Student: I have a nanobody and its target, a DUF3958 domain-containing protein.

Target: MSQEIEKRISQCNQKLRNIFEEQNENRIALQNQERAEVSFHEWKNRSNRLFNRILETWHGDKEVFHLFTNMRQEIGQYERKLTFELENEKETLLKEKRHLSEKENDLSYEQQQLQREANT

Starting design: QVQLQESGGGSVQAGGSLRLSCVASGSTSSISIMDWYRQAPGKQRELVAGISSSGRTIYGDFVKGRFTISRDNAKNTVYLQMDSLKPEDTAVYYCAARPRGSYLLGNDYWGHGTQVTVSS

Structure prediction before any mutation:
């Protein structure tokens, strides 16, 4: 009887250790996500500055203007796809963070109940 | 390991409609985004549409409202409803699944492709 309770406490504690590890991995992934967002912002700024310089240089050349406009459209689609991917991953990581917090709370409550039972 | 199986391709007259399906199997919990790409002979593969697990969508510029992507998470299936088809839509259409955290540089899973042929 008390050995069964001690086994359940040990299993619950192992699950809590696994959750803490997953929470740490999630925290690192959120930091990496933030760095990716900053890098993408910097890349967009550099791209815009380059584009503006090309416009200043070639503003009167119709053939170069059309080529540049087509390149802008292709670059813009790449930017939209990467934005879509970054936003989706951030949403996923934040949902995971909430889910792990809920699991931690549930397991902590269970651990407290098992500990009370073992003390009686 | 994710396996993707496309279906629903075929031949249709210009102005017609087709509905493509892609069923994912295997380790599907790691999938964050499912996409449709197409590749015509002698052309580069291009994005048609993408959909996230939360239902957000992105479309290639050429789609112009003619196609609709949707997803049934319970069946691990993504659909592409293609309306107002034109001869220039003739291509092999590929389903792709993007794992979490892979962004544009990750290793996607790819289906075998399904042929869509639009006659004038």
């Amino acid at each position: 009887m008390s050995q069964e309770i001690e086994k359940r406490i040990s299993q619950c504690n192992q699950k809590l250790r696994n959750i803490f590890e997953e929470q740490n991995e999630n925290r690192i992934a959120l930091q990496n996500q933030e760095r990716a967002e900053v890098s993408f912002h910097e890349w967009k700024n550099r791209s815009n500055r380059l584009f503006n310089r090309i416009l200043e240089t070639w503003h009167g050349d119709k053939e170069v203007f059309h080529l540049f406009t087509n390149m802008r459209q292709e670059i813009g689609q790449y930017e939209r796809k990467l934005t879509f991917e970054l936003e989706n991953e951030k949403e996923t990581l934040l949902k995971e963070k909430r889910h792990l917090s809920e699991k931690e709370n549930d397991l902590s409550y269970e651990q407290q109940q098992l500990q009370r039972e073992a003390n009686t | 390991q994710v396996q993707l199986q496309e279906s629903g391709g075929g031949s249709v007259q210009a102005g017609g409609s087709l509905r493509l399906s892609c069923v994912a199997s295997g380790s599907t919990s790691s999938i964050s985004i499912m996409d449709w790409y197409r590749q015509a002979p002698g052309k580069q593969r291009e994005l048609v549409a993408g959909i996230s697990s939360s239902g957000r969508t992105i479309y290639g510029d050429f789609v112009k409202g003619r196609f609709t992507i949707s997803r049934d998470n319970a069946k691990n299936t993504v659909y592409l409803q293609m309306d107002s088809l034109k001869p220039e839509d003739t291509a092999v259409y590929y389903c792709a699944a993007r794992p979490r955290g892979s962004y544009l540089l990750g290793n996607d899973y790819w289906g075998h492709g399904t042929q869509v042929t639009v006659s004038s």

How does the binder sit?

Tutor: It lies along a helical face, mainly target residues 80 to 96. Numbering runs sequentially along each chain, rather than by an antibody scheme. The binder's I33 and I58 meet the target's F84, while its CDR3 loop reaches the target's E85, E89, E96 and Q33. All structures and binding effects here are computed and would need experimental confirmation.

Student: Mutations are always in the binder, and the partners we name are the target's. In CDR3, R98 forms a salt bridge with E85 and lies near K81. Does R98→K raise, lower or preserve binding?

Tutor: It raises predicted binding and becomes the running best. Lysine keeps the bridge and packing with E85 without crowding K81, which probably eases repulsion between positive charges.

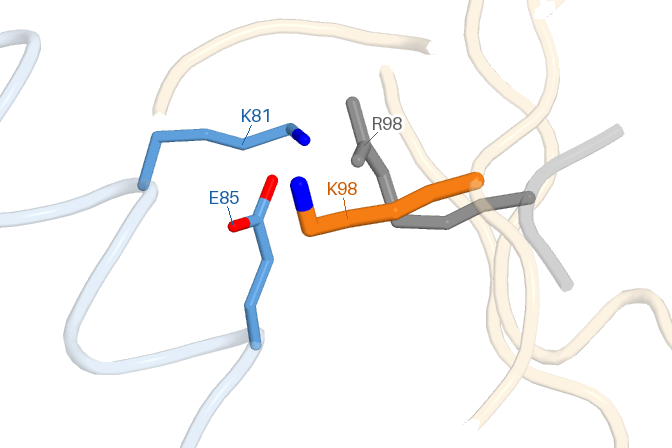
R98→K beside target K81 and E85, with the old side chain gray, the new one orange and target residues blue. Only one of the repeated predictions is pictured each time, with dashes for its possible hydrogen bonds; the text follows the consensus of the predictions, so the two can differ.

Student: In CDR2, S52 hydrogen-bonds to N88, and R56 pairs with E87 and E91. Could S52→W/R56→F give a tighter hold?

Tutor: No, a far looser predicted hold, with no reliable pose. Two aromatics may fit this polar patch poorly, but their effects can't be separated.

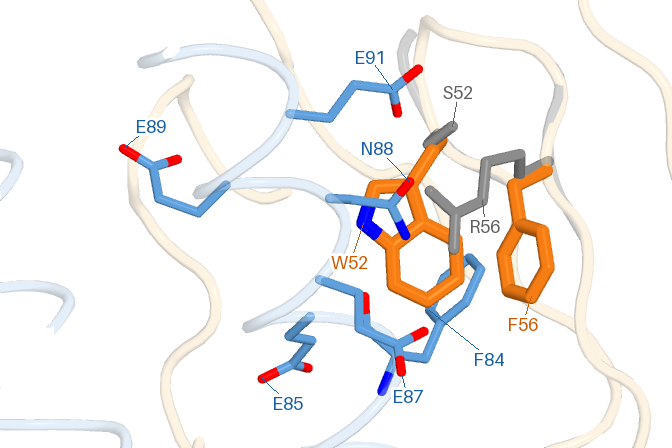
S52→W/R56→F laid onto the earlier pose, near target E87, N88 and E91.

Student: R100 packs against T92 and bridges to E96. Is R100→V an improvement over the running best?

Tutor: No, a predicted step backward. Valine still touches T92, but the E96 bridge goes, as does K98's bridge to E85. This acidic stretch seems to favor a long, positive side chain.

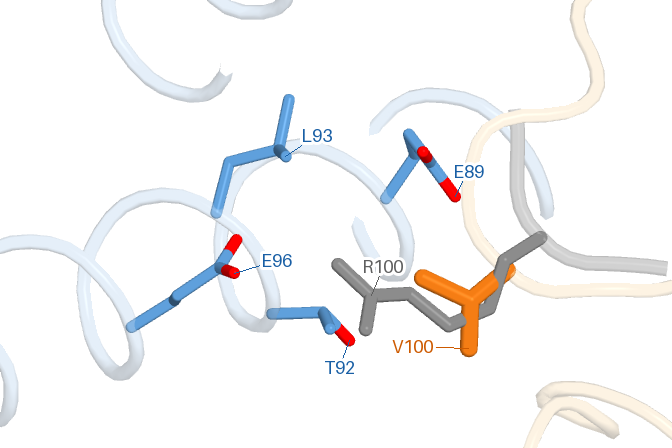
R100→V near target E89, T92 and E96.

Student: K98 pairs with E85, and L105 rests on L82. What does K98→T/L105→M do to binding?

Tutor: It lowers it sharply in the prediction. Threonine only grazes E85, and methionine finds no stable partner. Losing either the charge pair or the hydrophobic contact could be responsible.

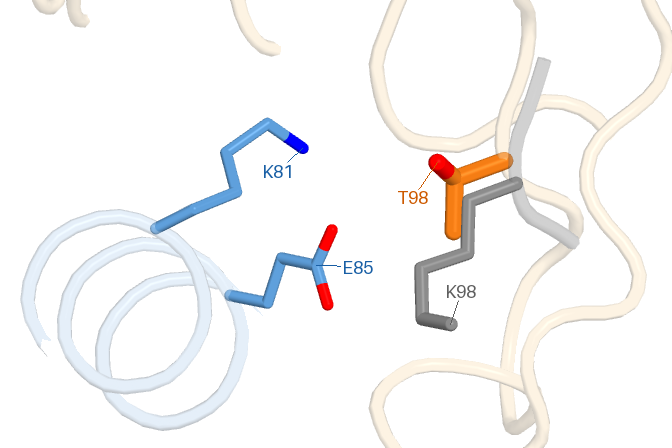
K98→T near target K81 and E85.

Student: G101 hydrogen-bonds to E89 through its backbone. Could G101→A tighten the hold?

Tutor: No, the modelled hold stays similar. Alanine hardly meets E89, so that bond appears dispensable.

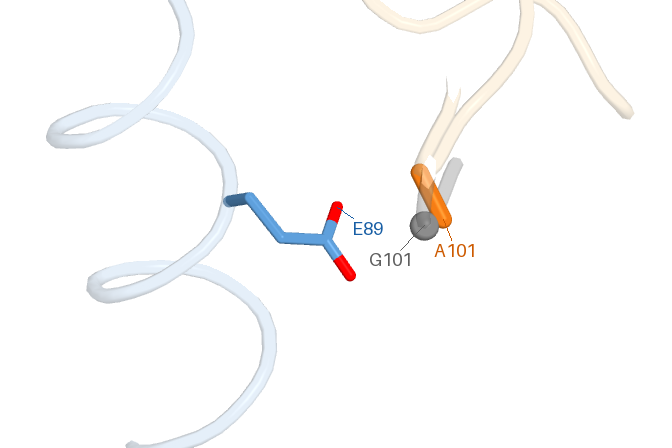
G101→A beside target E89.

Student: N107, also in CDR3, just brushes K81. Does G101→L/N107→D improve on the running best?

Tutor: No, it's predicted to be on par. Leucine keeps the backbone bond and packs against E85, L86 and E89, while aspartate has no lasting contact. Y103 loses packing with Q33 and A36, perhaps offsetting the gain.

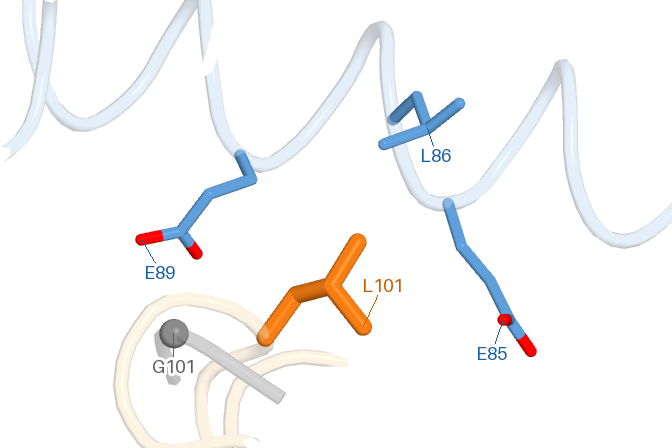
G101→L near target E85, L86 and E89.

Student: In CDR2, Y59 makes a backbone hydrogen bond to R80. Does Y59→S raise, lower or preserve binding?

Tutor: It preserves predicted binding. Serine makes the same bond, which needs no aromatic ring.

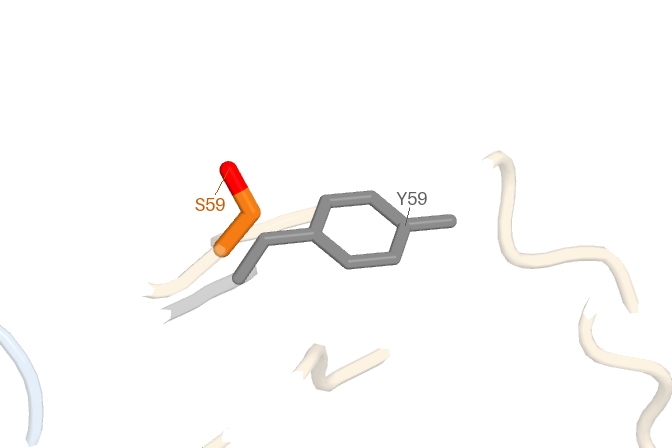
Y59→S, with no target residue close enough to draw.

Student: Could N107→S, at that glancing contact with K81, strengthen the grip?

Tutor: No, the computed grip is similar. Serine makes no steady contact, and there was probably little to lose.

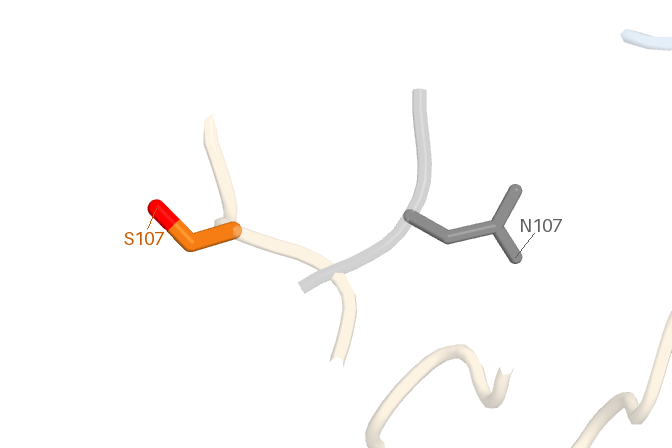
N107→S with the old binder laid onto the new pose and no target residue close enough to draw.

Student: In CDR2, S54 skims N88, E91 and K95, while I58 packs against R80, K81 and F84. Is S54→N/I58→L an improvement?

Tutor: No, a large predicted step backward, without a dependable pose. Leucine branches differently from isoleucine and might fit poorly, but this design can't isolate either mutation.

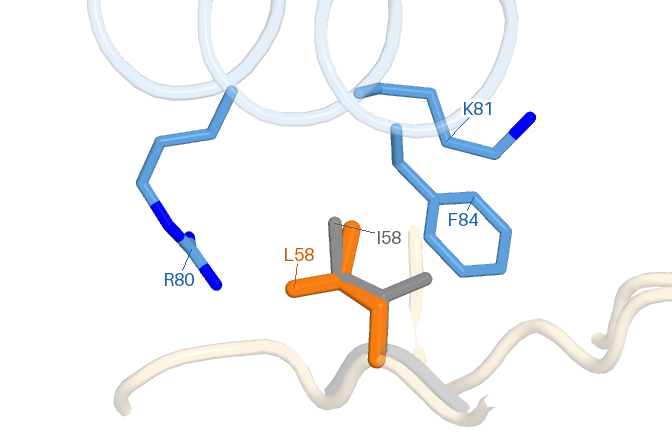
I58→L laid onto the earlier pose, near target R80, K81 and F84.

Student: I33 in CDR1 packs against F84 and E85, and Y59 has its bond to R80. How does I33→V/Y59→M affect binding?

Tutor: Predicted binding is preserved. Valine touches F84 and N88, so a smaller branched hydrophobe seems adequate. Methionine loses the R80 bond at no evident cost.

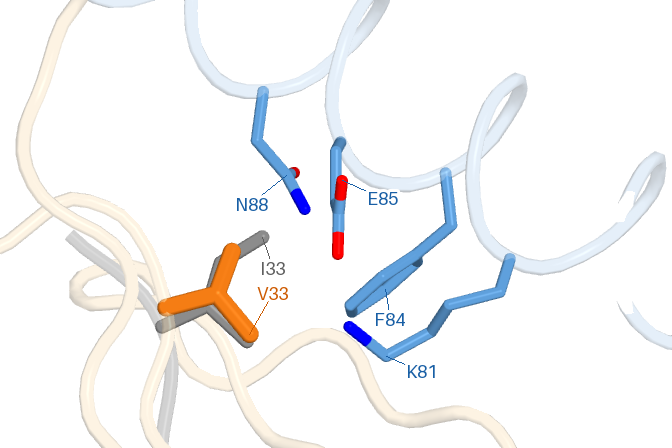
I33→V near target F84, E85 and N88.

Student: S54 has only light contacts, while Y103 hydrogen-bonds to Q33 and packs against it, A36, L86 and E89. Could S54→E/Y103→D give a tighter hold?

Tutor: No, a much looser modelled hold, and the pose shifts. Glutamate pairs with K95 but sits near the like-charged E91, and aspartate keeps none of tyrosine's contacts. Both add negative charge to an acidic face, so either could hurt.

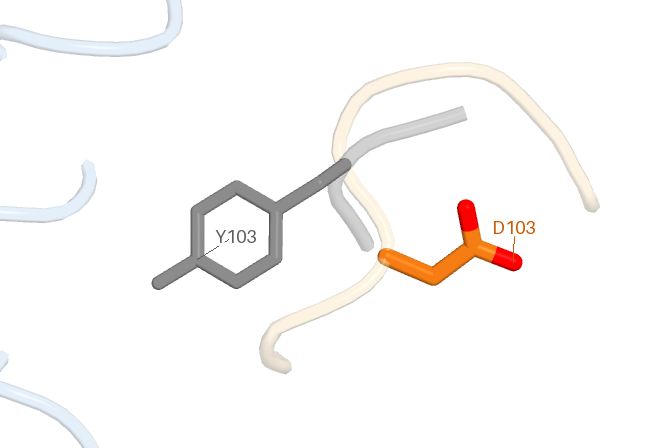
Y103→D with the old binder laid onto the new pose and no target residue close enough to draw.

Student: R56 bridges to E87 and E91, and P99 in CDR3 has no steady partner. Does R56→K/P99→R beat the running best?

Tutor: Yes, it's a predicted improvement and the new running best. Lysine keeps only the E91 bridge, and arginine makes no lasting contact, so the contacts don't explain it. Extra positive charge or altered loop shape might contribute.

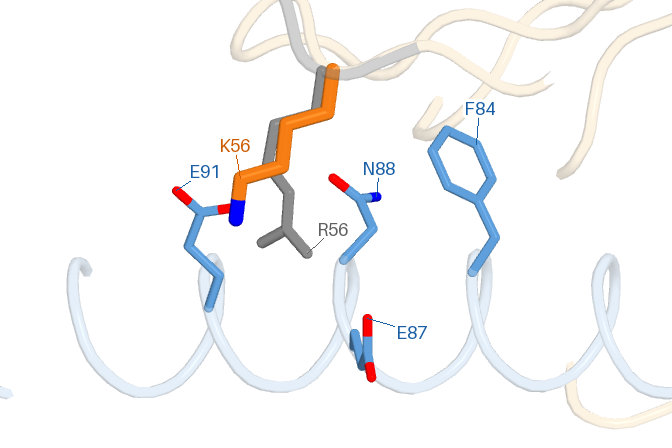
R56→K near target F84, E87, N88 and E91.

Student: N107 still brushes K81. Does N107→D alone raise, lower or preserve binding?

Tutor: It preserves it in the model. Aspartate bridges to K81 but also approaches E85, so attraction and repulsion may cancel.

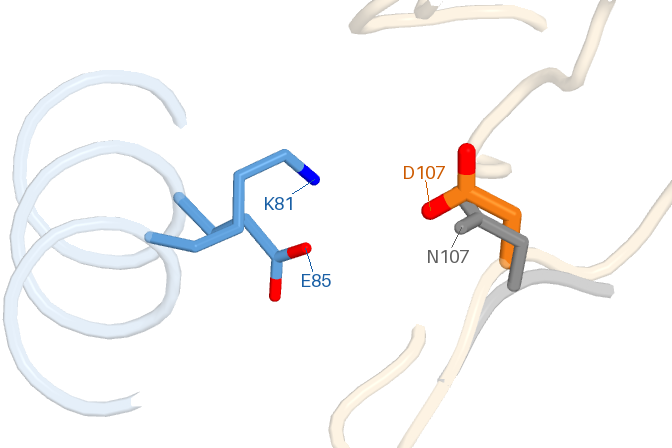
N107→D near target K81 and E85.

Student: T57 in CDR2 grazes F84. Could T57→K tighten the hold?

Tutor: No, the expected hold stays similar. Lysine also just grazes F84 and finds no acidic partner.

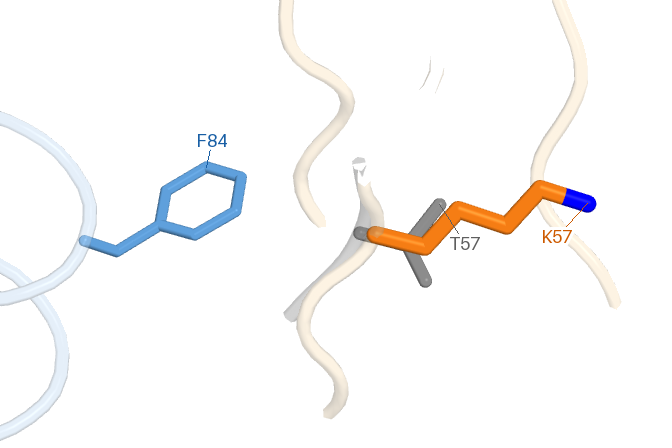
T57→K beside target F84.

Student: I58 packs against R80, K81 and F84, and L105 against L82. Is I58→D/L105→F an improvement?

Tutor: No, a predicted step backward. Phenylalanine still meets L82, but aspartate retains only F84, and framework residue L47 loses K81. Lost packing around position 58 is the likelier cause, though it isn't isolated.

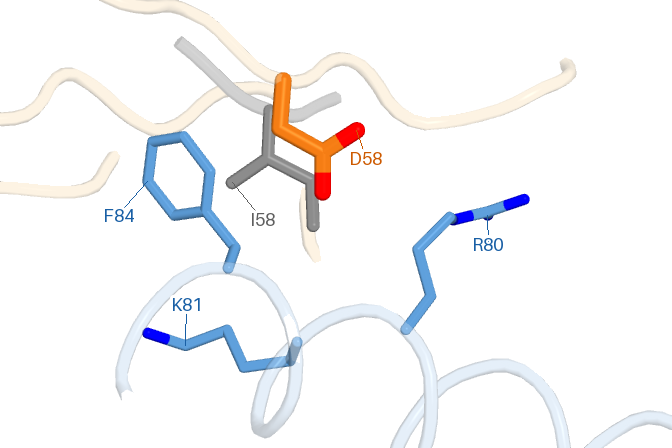
I58→D near target R80, K81 and F84.

Student: S32 in CDR1 lightly touches N88 and E89, and S54 now hydrogen-bonds to E91. What does S32→L/S54→N do to binding?

Tutor: It raises predicted binding and becomes the running best. Leucine packs against N88 and E89. Asparagine, whose amide both donates and accepts hydrogen bonds, bonds to N88, T92 and K95 and packs against E91. Either may help. Its fit here also points toward I58→L in the earlier pairing, although the background differs.

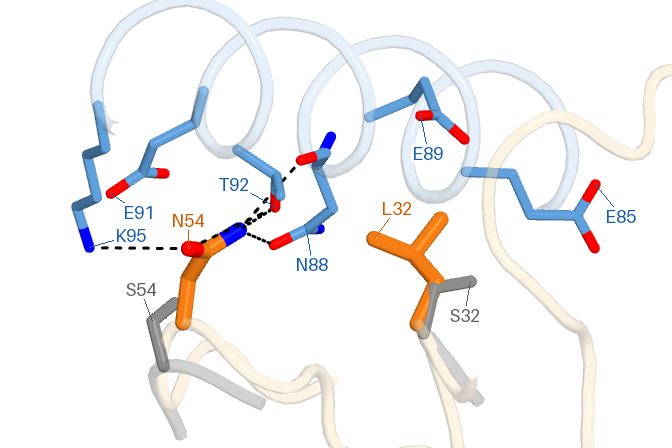
S32→L/S54→N near target N88, E89, E91, T92 and K95.

Student: K56 packs against F84 and bridges to E91, and Y59 bonds to R80. Could K56→P/Y59→A give a tighter hold?

Tutor: No, a far looser predicted hold. The pose shifts, putting proline against the target's G60, K62 and F65, with alanine out of steady contact. Since position 59 tolerates other replacements, proline is the stronger suspect: it removes the charge and constrains the backbone.

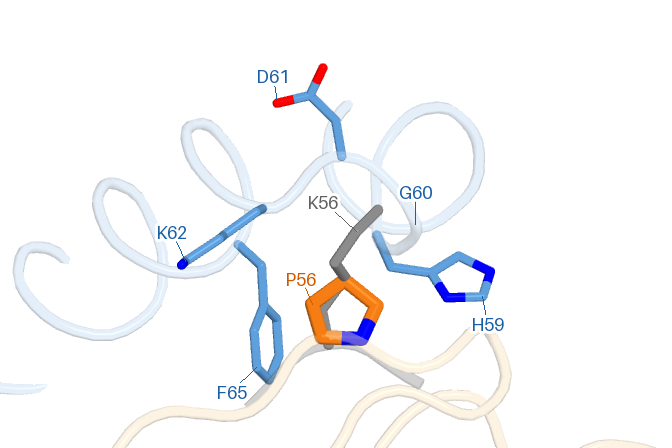
K56→P with the old binder laid onto the new pose, near target G60, K62 and F65.

Student: Y103 bonds to Q33 and packs against it, A36 and L86, while N107 skims K81. Is Y103→K/N107→D an improvement?

Tutor: No, a computed step backward. Neither new residue holds a contact, and L32 loses its packing. N107→D alone was neutral earlier, so losing the tyrosine probably matters more.

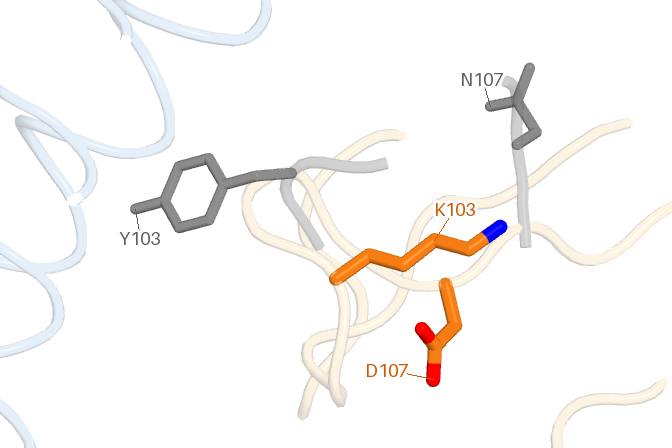
Y103→K/N107→D with the old binder laid onto the new pose and no target residue close enough to draw.

Student: Which design is best overall?

Tutor: The one carrying S32→L/S54→N/R56→K/R98→K/P99→R. It has a confidently modelled interface and is predicted to bind far better than the start.

Final design: QVQLQESGGGSVQAGGSLRLSCVASGSTSSILIMDWYRQAPGKQRELVAGISSNGKTIYGDFVKGRFTISRDNAKNTVYLQMDSLKPEDTAVYYCAAKRRGSYLLGNDYWGHGTQVTVSS

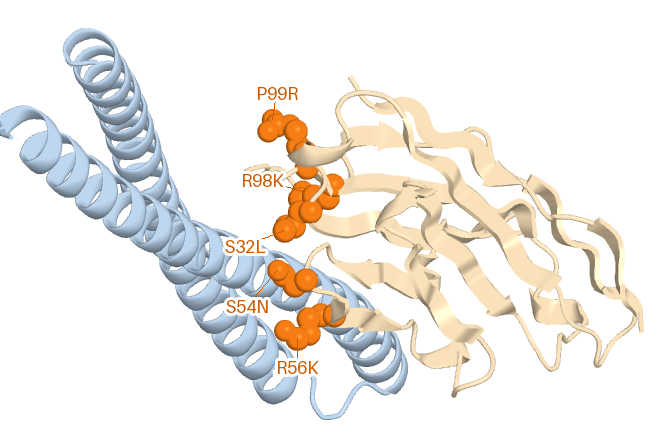
The final complex, with the target pale blue, the binder pale orange and side chains that differ from the start as orange spheres.

Student: What does this target want from a binder?

Tutor: The predictions favor positive side chains facing its glutamates: lysine at binder position 98 for E85, arginine at 100 for E89 and E96, and lysine at 56 for E91. The binder's D35 and D61 answer the target's K81 and R80.

They also favor hydrophobic packing, with isoleucine at 58 and isoleucine or valine at 33 against F84, leucine at 105 against L82, and tyrosine at 103 spanning Q33, A36 and L86. Around the target's N88, they favor leucine at 32 together with asparagine at 54, alongside serine at 52. Binder positions 57, 59, 101 and 107 tolerate the changes tried without gaining from them.

Avoid removing the charge at 100. On the evidence of paired mutations, also be wary of threonine at 98, aromatics at 52 and 56, proline at 56, glutamate at 54, replacing I58, and charged residues in place of Y103.